# Binder replacements against a Bacteroidota dTTP/UTP pyrophosphatase

The target is a dTTP/UTP pyrophosphatase from Bacteroidota, an enzyme that hydrolyses dTTP and UTP to their monophosphates. The binder is a 65-residue helical miniprotein. Every structure and every binding effect described here is a computed prediction, not a measurement.

Target sequence: MIDLKGNKLILASKSPRRQELLKGLCVDFEVRTKETAEDYPENMPVGEVAAFVSEKKAKAFVGELEDHEILLTSDTVVILDGRVLEKPRNKEEARQMLRSLSANQHTVSTGITLLSYSKTITLQDEASVVFKSLSEEEIDFYIDHFKPFDKAGAYGIQEWIGYIGVKKIEGSFYSVMGLPVHLVYQALKDW

Starting binder sequence: NYNLTEEQLGWIYFNMIMSLKMNLKKELEQTKESLKYIIERSDSPEIIKILKEMLEYLEEEIAKQ

Predicted complex (target, then binder):
Amino acid sequence: MIDLKGNKLILASKSPRRQELLKGLCVDFEVRTKETAEDYPENMPVGEVAAFVSEKKAKAFVGELEDHEILLTSDTVVILDGRVLEKPRNKEEARQMLRSLSANQHTVSTGITLLSYSKTITLQDEASVVFKSLSEEEIDFYIDHFKPFDKAGAYGIQEWIGYIGVKKIEGSFYSVMGLPVHLVYQALKDW
Amino acid sequence: NYNLTEEQLGWIYFNMIMSLKMNLKKELEQTKESLKYIIERSDSPEIIKILKEMLEYLEEEIAKQ
Repeated sequence: MIDLKGNKLILASKSPRRQELLKGLCVDFEVRTKETAEDYPENMPVGEVAAFVSEKKAKAFVGELEDHEILLTSDTVVILDGRVLEKPRNKEEARQMLRSLSANQHTVSTGITLLSYSKTITLQDEASVVFKSLSEEEIDFYIDHFKPFDKAGAYGIQEWIGYIGVKKIEGSFYSVMGLPVHLVYQALKDW
Repeated sequence: NYNLTEEQLGWIYFNMIMSLKMNLKKELEQTKESLKYIIERSDSPEIIKILKEMLEYLEEEIAKQ
């Protein structure tokens, strides 16, 4: 159970899935979004990227929060073999990304930042995801029907490819979906 | 041929419920298409039965909207 002690929680995300995940914590919140650049330093260690971007999103709201407002931002990246997989620009890039994830293990890293006028906390969660061997037909079917060009690593775990392709997750399923709700819960409880 | 584990079925069920809560046409249609595709390619009568029950439930909930 979370007691916000008179504070108002604000989720800075347009993601319907993050909104639904946060609702699952049984806490009231408002959605308030702002366009922010999501770029990061070229030489940043890949394990730090999601936390950095979540913090960058939060910092865009500095000076705009009331004394009783707590802002929550989040960012999720897919990491394979020491590199961040971005959003594929076209079908061939999506195909190559899915081939690289096929029969392999990758990391999904999700960062969150909670920000008030006086306090900032940035946290990160990682989950390991293992795909089965994906056939070329399965890859092409997924790309053609689901068009995953707006998704890092060319997939969403909630979509058909996650149904048939993900053999194992070590970590939080919710973090892979985009919000480490266990970390959000504890941070709000301890606020 | 898709031999889904209990855990994978749990993920499918959770995602179906989430799609109903979000109530977004694109995500509901994608969930329906996914269930149909897996049913067509499963050779396990038990898994087929479970997925058909999920699909029927999803279609009934969509129709209420």

The starting design has no reliably predicted placement on the target, so its contacts cannot be read residue by residue. Each candidate below is compared with the parent sequence, meaning the best design so far.

## 1. L to M at position 4, T to A at position 31

The first candidate combines two replacements in the binder: L to M at position 4, in the N-terminal loop, and T to A at position 31, in helix 2. What L4 and T31 touch is unknown, because the parent's placement is uncertain.

The pair is predicted to be deleterious, and the parent sequence is kept. M4 and A31 have no dependable placement either, so the contacts offer no explanation.

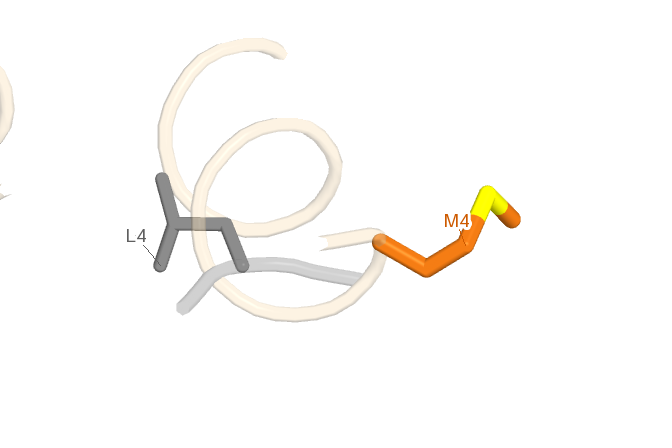
L to M at position 4, old side chain in gray and new one in orange, with no target residue (blue) close enough to be drawn. The close-ups each come from a single predicted structure, whose polar contacts are dashed; the text counts only contacts that most of the models share.

## 2. N to D at position 1, N to L at position 15

This candidate places an acidic residue at the N-terminus (N to D at position 1) and a hydrophobic one in helix 1 (N to L at position 15). Neither asparagine has a readable contact in the parent.

The modelled interface deteriorates, and the parent sequence stands. The binder still has no trustworthy position, so the result can be assigned to neither residue.

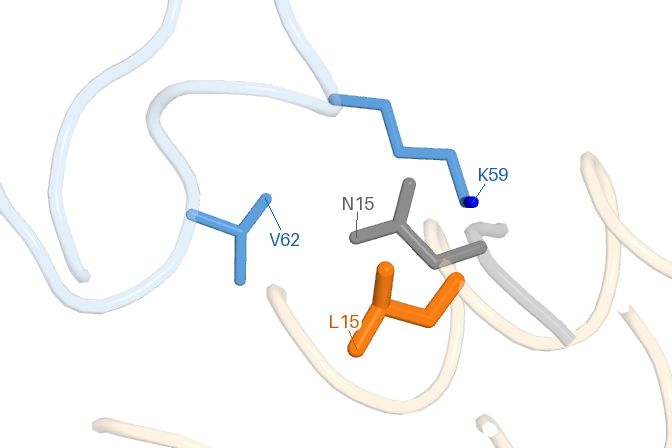
N to L at position 15, with target residues K59 and V62.

## 3. Q to E at position 30

A single replacement, Q to E at position 30 in helix 2, exchanges a neutral polar side chain for a negatively charged one of similar size. Q30's surroundings are not defined in the parent.

The change is predicted to be damaging and is not carried forward. Added charge may be unwelcome here, but without a dependable placement that remains a guess.

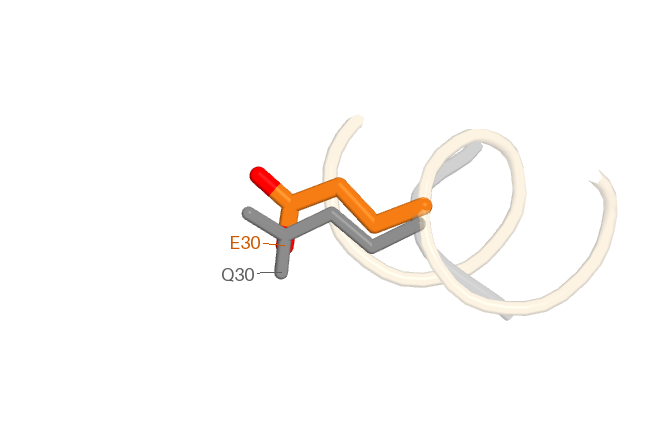
Q to E at position 30, with no target residue close enough to be drawn.

## 4. N to D at position 1, L to D at position 24

N to D at position 1 returns, now with L to D at position 24, in the loop between helices 1 and 2. The contacts of N1 and L24 are again undefined in the parent.

Together the two are predicted to be highly advantageous, and this candidate becomes the parent sequence. The binder now has a readable placement, yet neither D1 nor D24 keeps a lasting contact with the target. One possible reason is that a charged residue suits an exposed loop better than leucine does; the pair does not show which replacement matters.

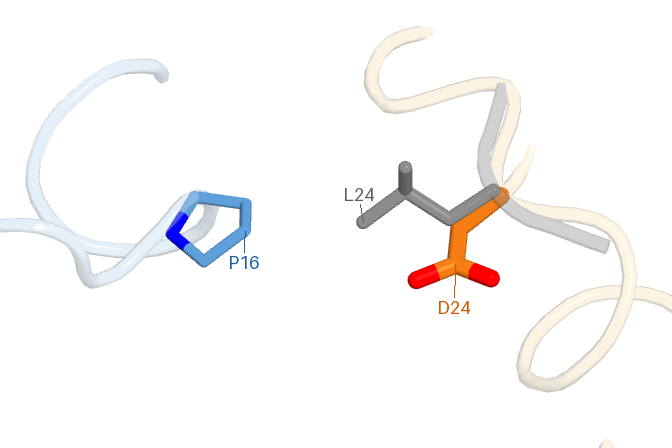
L to D at position 24, with target residue P16.

## 5. I to W at position 12

With the placement readable, I12 in helix 1 is seen resting against the target's Y163. The candidate makes one replacement, I to W at position 12, which puts a much larger aromatic side chain there.

It is predicted to be strongly deleterious: the dependable placement is lost, and the parent sequence is retained. Tryptophan may simply be too bulky for the space beside Y163.

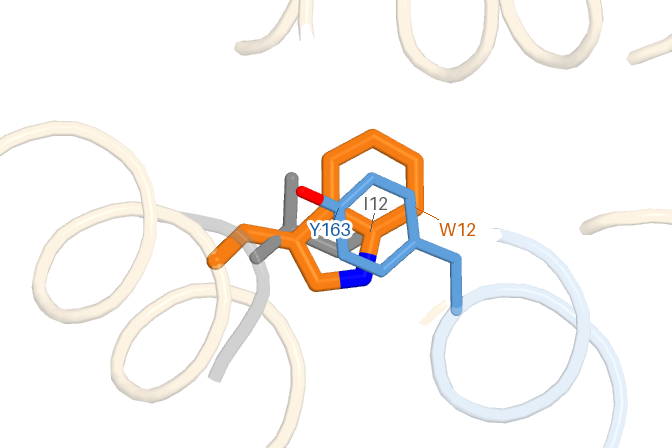
I to W at position 12, with target residue Y163.

## 6. N to L at position 15, E to F at position 33

Two polar side chains become hydrophobic: N to L at position 15 in helix 1 and E to F at position 33 in helix 2. In the parent, N15 lies against the target's Q158 and Y163, and E33 against H145.

The modelled interface improves, and both replacements are carried forward. L15 keeps Q158 and Y163 and adds F173 and M177, while F33 leaves H145 for F141 and W160. Y37 of the binder loses its contact with F141. Hydrophobic side chains plausibly suit these largely nonpolar neighbours, though the two effects cannot be separated.

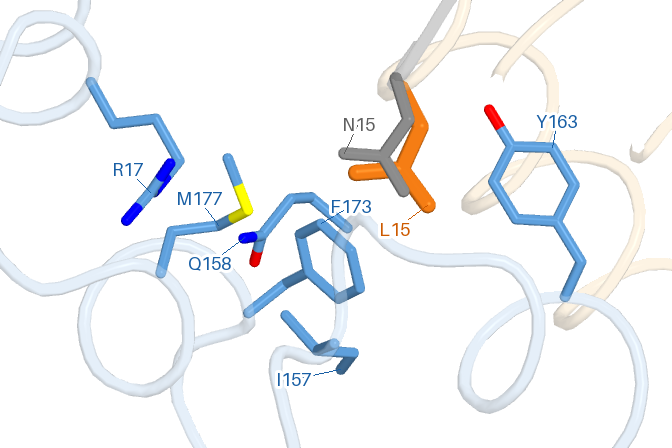
N to L at position 15, with target residues R17, I157, Q158, Y163, F173 and M177.

## 7. Y to F at position 37

Y37, in helix 2, lies against the target's W160 and I164. Y to F at position 37 removes only the hydroxyl and keeps the aromatic ring.

The replacement is predicted to be neutral, and the parent sequence keeps its tyrosine. F37 touches the same two residues. In this parent Y37 makes no hydrogen bond to the target, so the hydroxyl appears to have little to contribute.

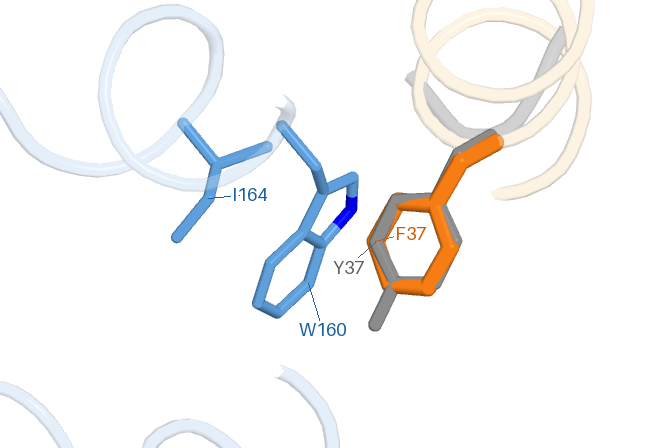
Y to F at position 37, with target residues W160 and I164.

## 8. L to M at position 4, Q to A at position 8, E to K at position 56

Three replacements come together: L to M at position 4 in the N-terminal loop, Q to A at position 8 in helix 1, and E to K at position 56 in helix 3. L4 only grazes the target's Y163, Q8 hydrogen-bonds to the backbone of V166, and E56 has no lasting contact.

The set is predicted to be beneficial and becomes the parent sequence. M4 and K56 hold no lasting contact, and A8 makes only slight ones with V166 and K167. Elsewhere, E7 reaches K168, and W11 gains I157 and a hydrogen bond to the backbone of G162. In exchange, Y2 loses I164, W11 loses K168 and L15 loses F173. The new W11 and E7 contacts may outweigh the lost Q8 bond, but no single replacement can be credited.

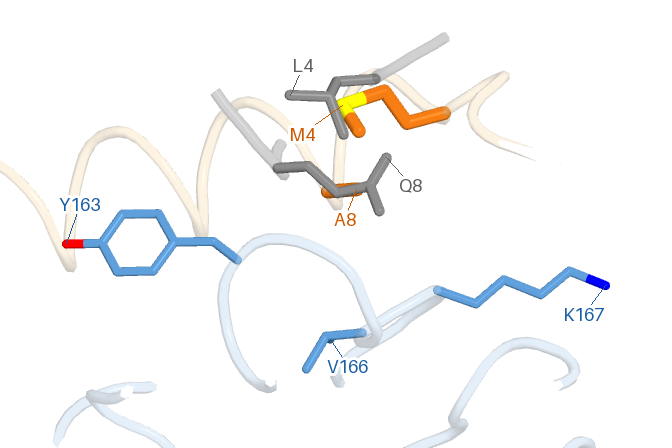
Q to A at position 8 and L to M at position 4, with target residues Y163, V166 and K167.

## 9. E to Y at position 7, L to M at position 15

Both replacements are in helix 1: E to Y at position 7 and L to M at position 15. E7 sits against the target's K168, and L15 against Q158, G162 and Y163.

The pair is predicted to be severely damaging, with the placement lost, so the parent sequence stays. Tyrosine gives up the negative charge beside K168, which may contribute; the share due to M15 is unknown.

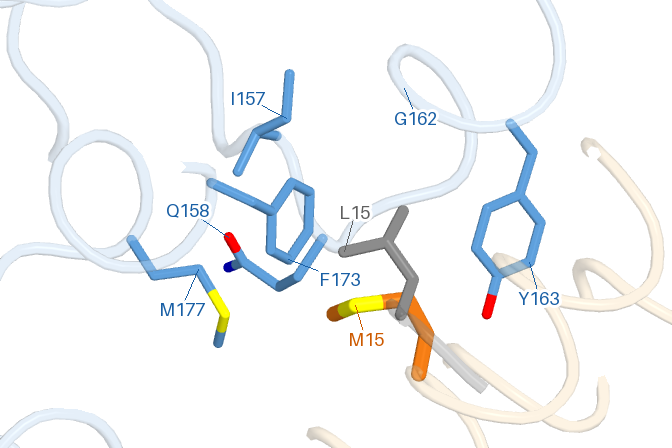
L to M at position 15, with target residues I157, Q158, G162, Y163, F173 and M177.

## 10. K to V at position 21

K21, in helix 1, lies against the target's E20. K to V at position 21 replaces a long, positively charged side chain with a short, nonpolar one.

The modelled interface deteriorates sharply and no dependable placement remains; lysine is kept. Losing a positive charge next to an acidic residue is a likely reason.

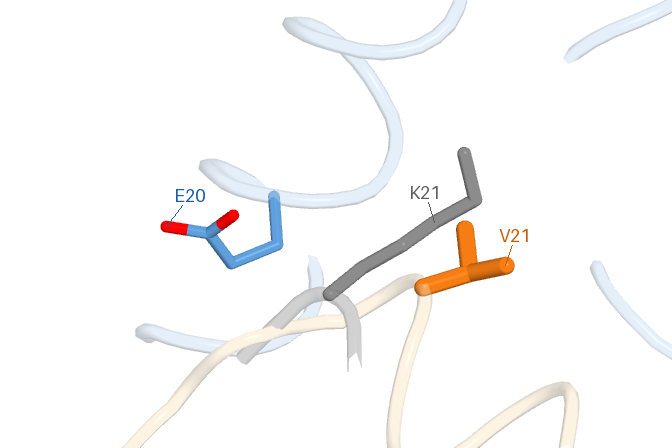
K to V at position 21, with target residue E20.

## 11. W to L at position 11, Y to L at position 37

Two aromatic residues become leucine: W to L at position 11 in helix 1 and Y to L at position 37 in helix 2. W11 touches the target's I157, V166, I169, F173, V176 and M177 and hydrogen-bonds to the backbone of G162. Y37 rests against W160 and I164.

This candidate is predicted to be strongly deleterious, and the parent sequence is unchanged. Leucine is smaller than tryptophan and cannot make its side-chain hydrogen bond, which may explain part of the loss. Position 37 may account for some as well.

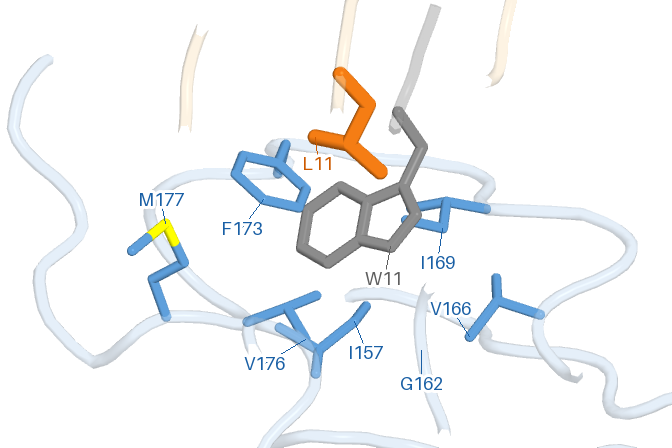
W to L at position 11, with target residues I157, G162, V166, I169, F173, V176 and M177.

## 12. D to E at position 1, W to F at position 11, M to F at position 22

The candidate joins D to E at position 1 in the N-terminal loop with W to F at position 11 and M to F at position 22, both in helix 1. D1 makes slight contact with the target's K132, W11 has the contacts just described, and M22 lies against P16, R17 and E20.

The result is predicted to be highly damaging, and none of the three is adopted. Phenylalanine keeps an aromatic ring at position 11 but is smaller and lacks tryptophan's hydrogen-bonding group. That could matter, although the other two changes are not ruled out.

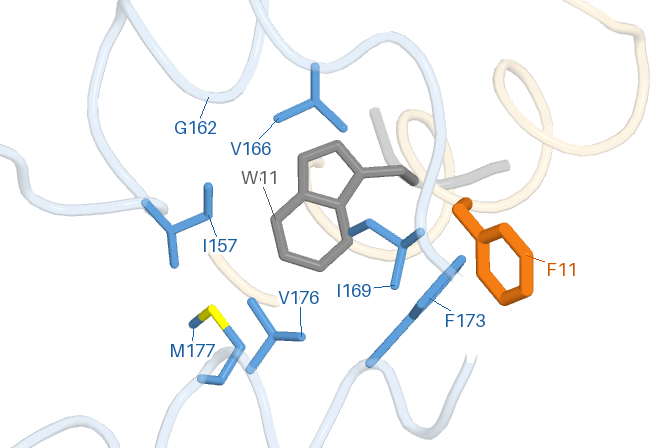
W to F at position 11, with target residues I157, G162, V166, I169, F173, V176 and M177.

## 13. T to A at position 31

T to A at position 31, in helix 2, is now tried alone. T31 both rests against and hydrogen-bonds to the target's Y163.

The replacement is predicted to be advantageous, and A31 enters the parent sequence. A31 still touches Y163 but loses the hydrogen bond. Meanwhile Q30 gains contact with W160 and a hydrogen bond to its backbone, and Y37 gains a hydrogen bond to E138. These new polar contacts may more than repay the lost one.

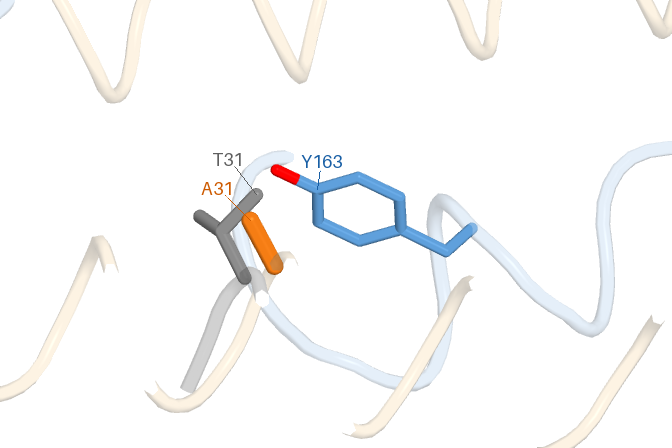
T to A at position 31, with target residue Y163.

## 14. Y to F at position 37

Y to F at position 37 is repeated in the new parent, where Y37 touches the target's W160 and I164 and also hydrogen-bonds to E138.

This time it is predicted to be severely deleterious: the placement is lost and tyrosine stays. Phenylalanine cannot form the bond to E138, which fits both this result and the neutral one obtained when that bond was absent.

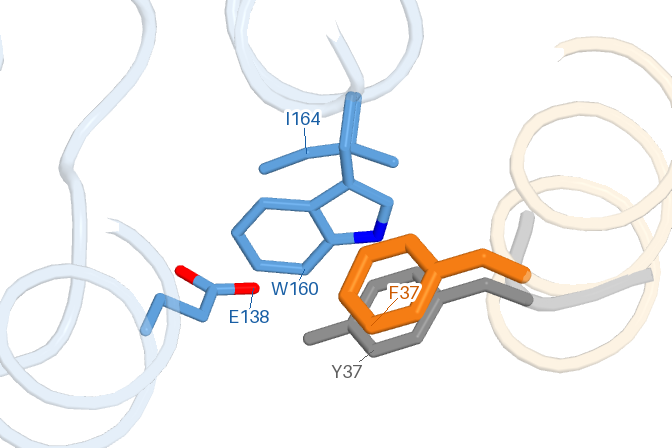
Y to F at position 37, with target residues E138, W160 and I164.

## 15. N to G at position 23, Y to F at position 37

Y to F at position 37 is now paired with N to G at position 23, in the loop after helix 1. N23 has no lasting target contact; Y37 has those just described.

The modelled interface deteriorates greatly, and the parent sequence is kept. The binder shifts: F37 touches F141 and W160, without I164 or the bond to E138. W11 gains G162 and Y163 but loses V176, L15 gains F173, Y2 loses K132 and E7 loses K168. The missing hydroxyl is again a plausible cause, and G23 does not compensate for it.

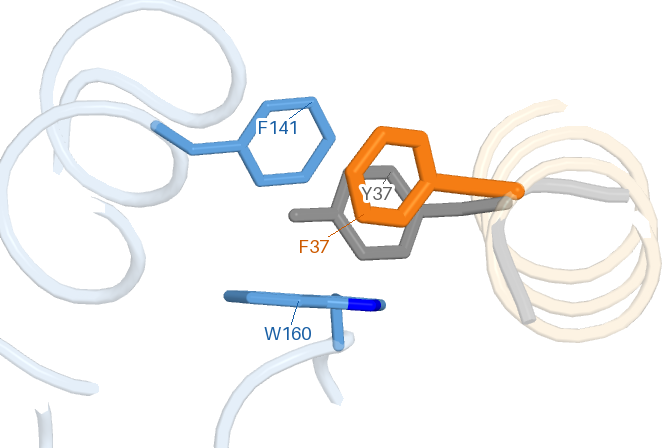
Y to F at position 37, with target residues F141 and W160.

## 16. K to A at position 32, Y to F at position 37

The partner here is K to A at position 32, in helix 2, alongside Y to F at position 37. K32 has no lasting target contact, and Y37 is as before.

The pair is predicted to be strongly damaging, with no dependable placement, and neither replacement is adopted. The loss of the E138 bond would suffice as an explanation; any effect of A32 is hidden.

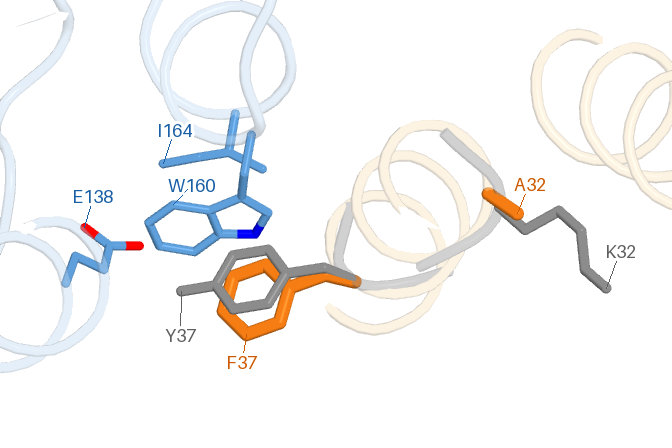
Y to F at position 37 and K to A at position 32, with target residues E138, W160 and I164.

## Final design

The best design is the candidate that introduced A31. It differs from the start by D1, M4, A8, L15, D24, A31, F33 and K56, and its predicted binding is far better.

Final binder sequence: DYNMTEEALGWIYFLMIMSLKMNDKKELEQAKFSLKYIIERSDSPEIIKILKEMLKYLEEEIAKQ

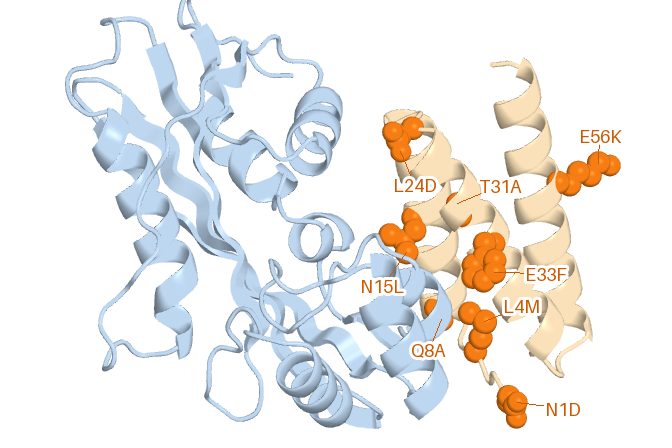
The whole final complex, with the target pale blue, the binder pale orange and the side chains that differ from the start as orange spheres.

## What this target wants from a binder

The predictions favor a hydrophobic helix 1 against the target's I157, Y163, F173 and M177. W11 is its broadest contact; both smaller replacements coincide with large losses, though always in company. Position 12 favors isoleucine over tryptophan. Leucine at position 15 is supported, but only within combinations.

Charge matters at the edges. K21 beside the target's E20 is best left positive, and E7 beside K168 is probably best left negative. E27 also forms a salt bridge with R17, though no replacement tests it.

In helix 2, the predictions favor a small residue at position 31, against Y163, and an aromatic one at position 33, near F141 and W160, the latter seen only alongside L15. Position 37 calls for tyrosine once its hydrogen bond to E138 is in place. Q30 bonds to the backbone of W160, which argues for keeping it.

The main things to avoid are oversized side chains beside Y163, loss of charge beside E20, and loss of the hydroxyl facing E138. The same replacement can also fare differently as its surroundings change, so a verdict from one parent merits retesting in another.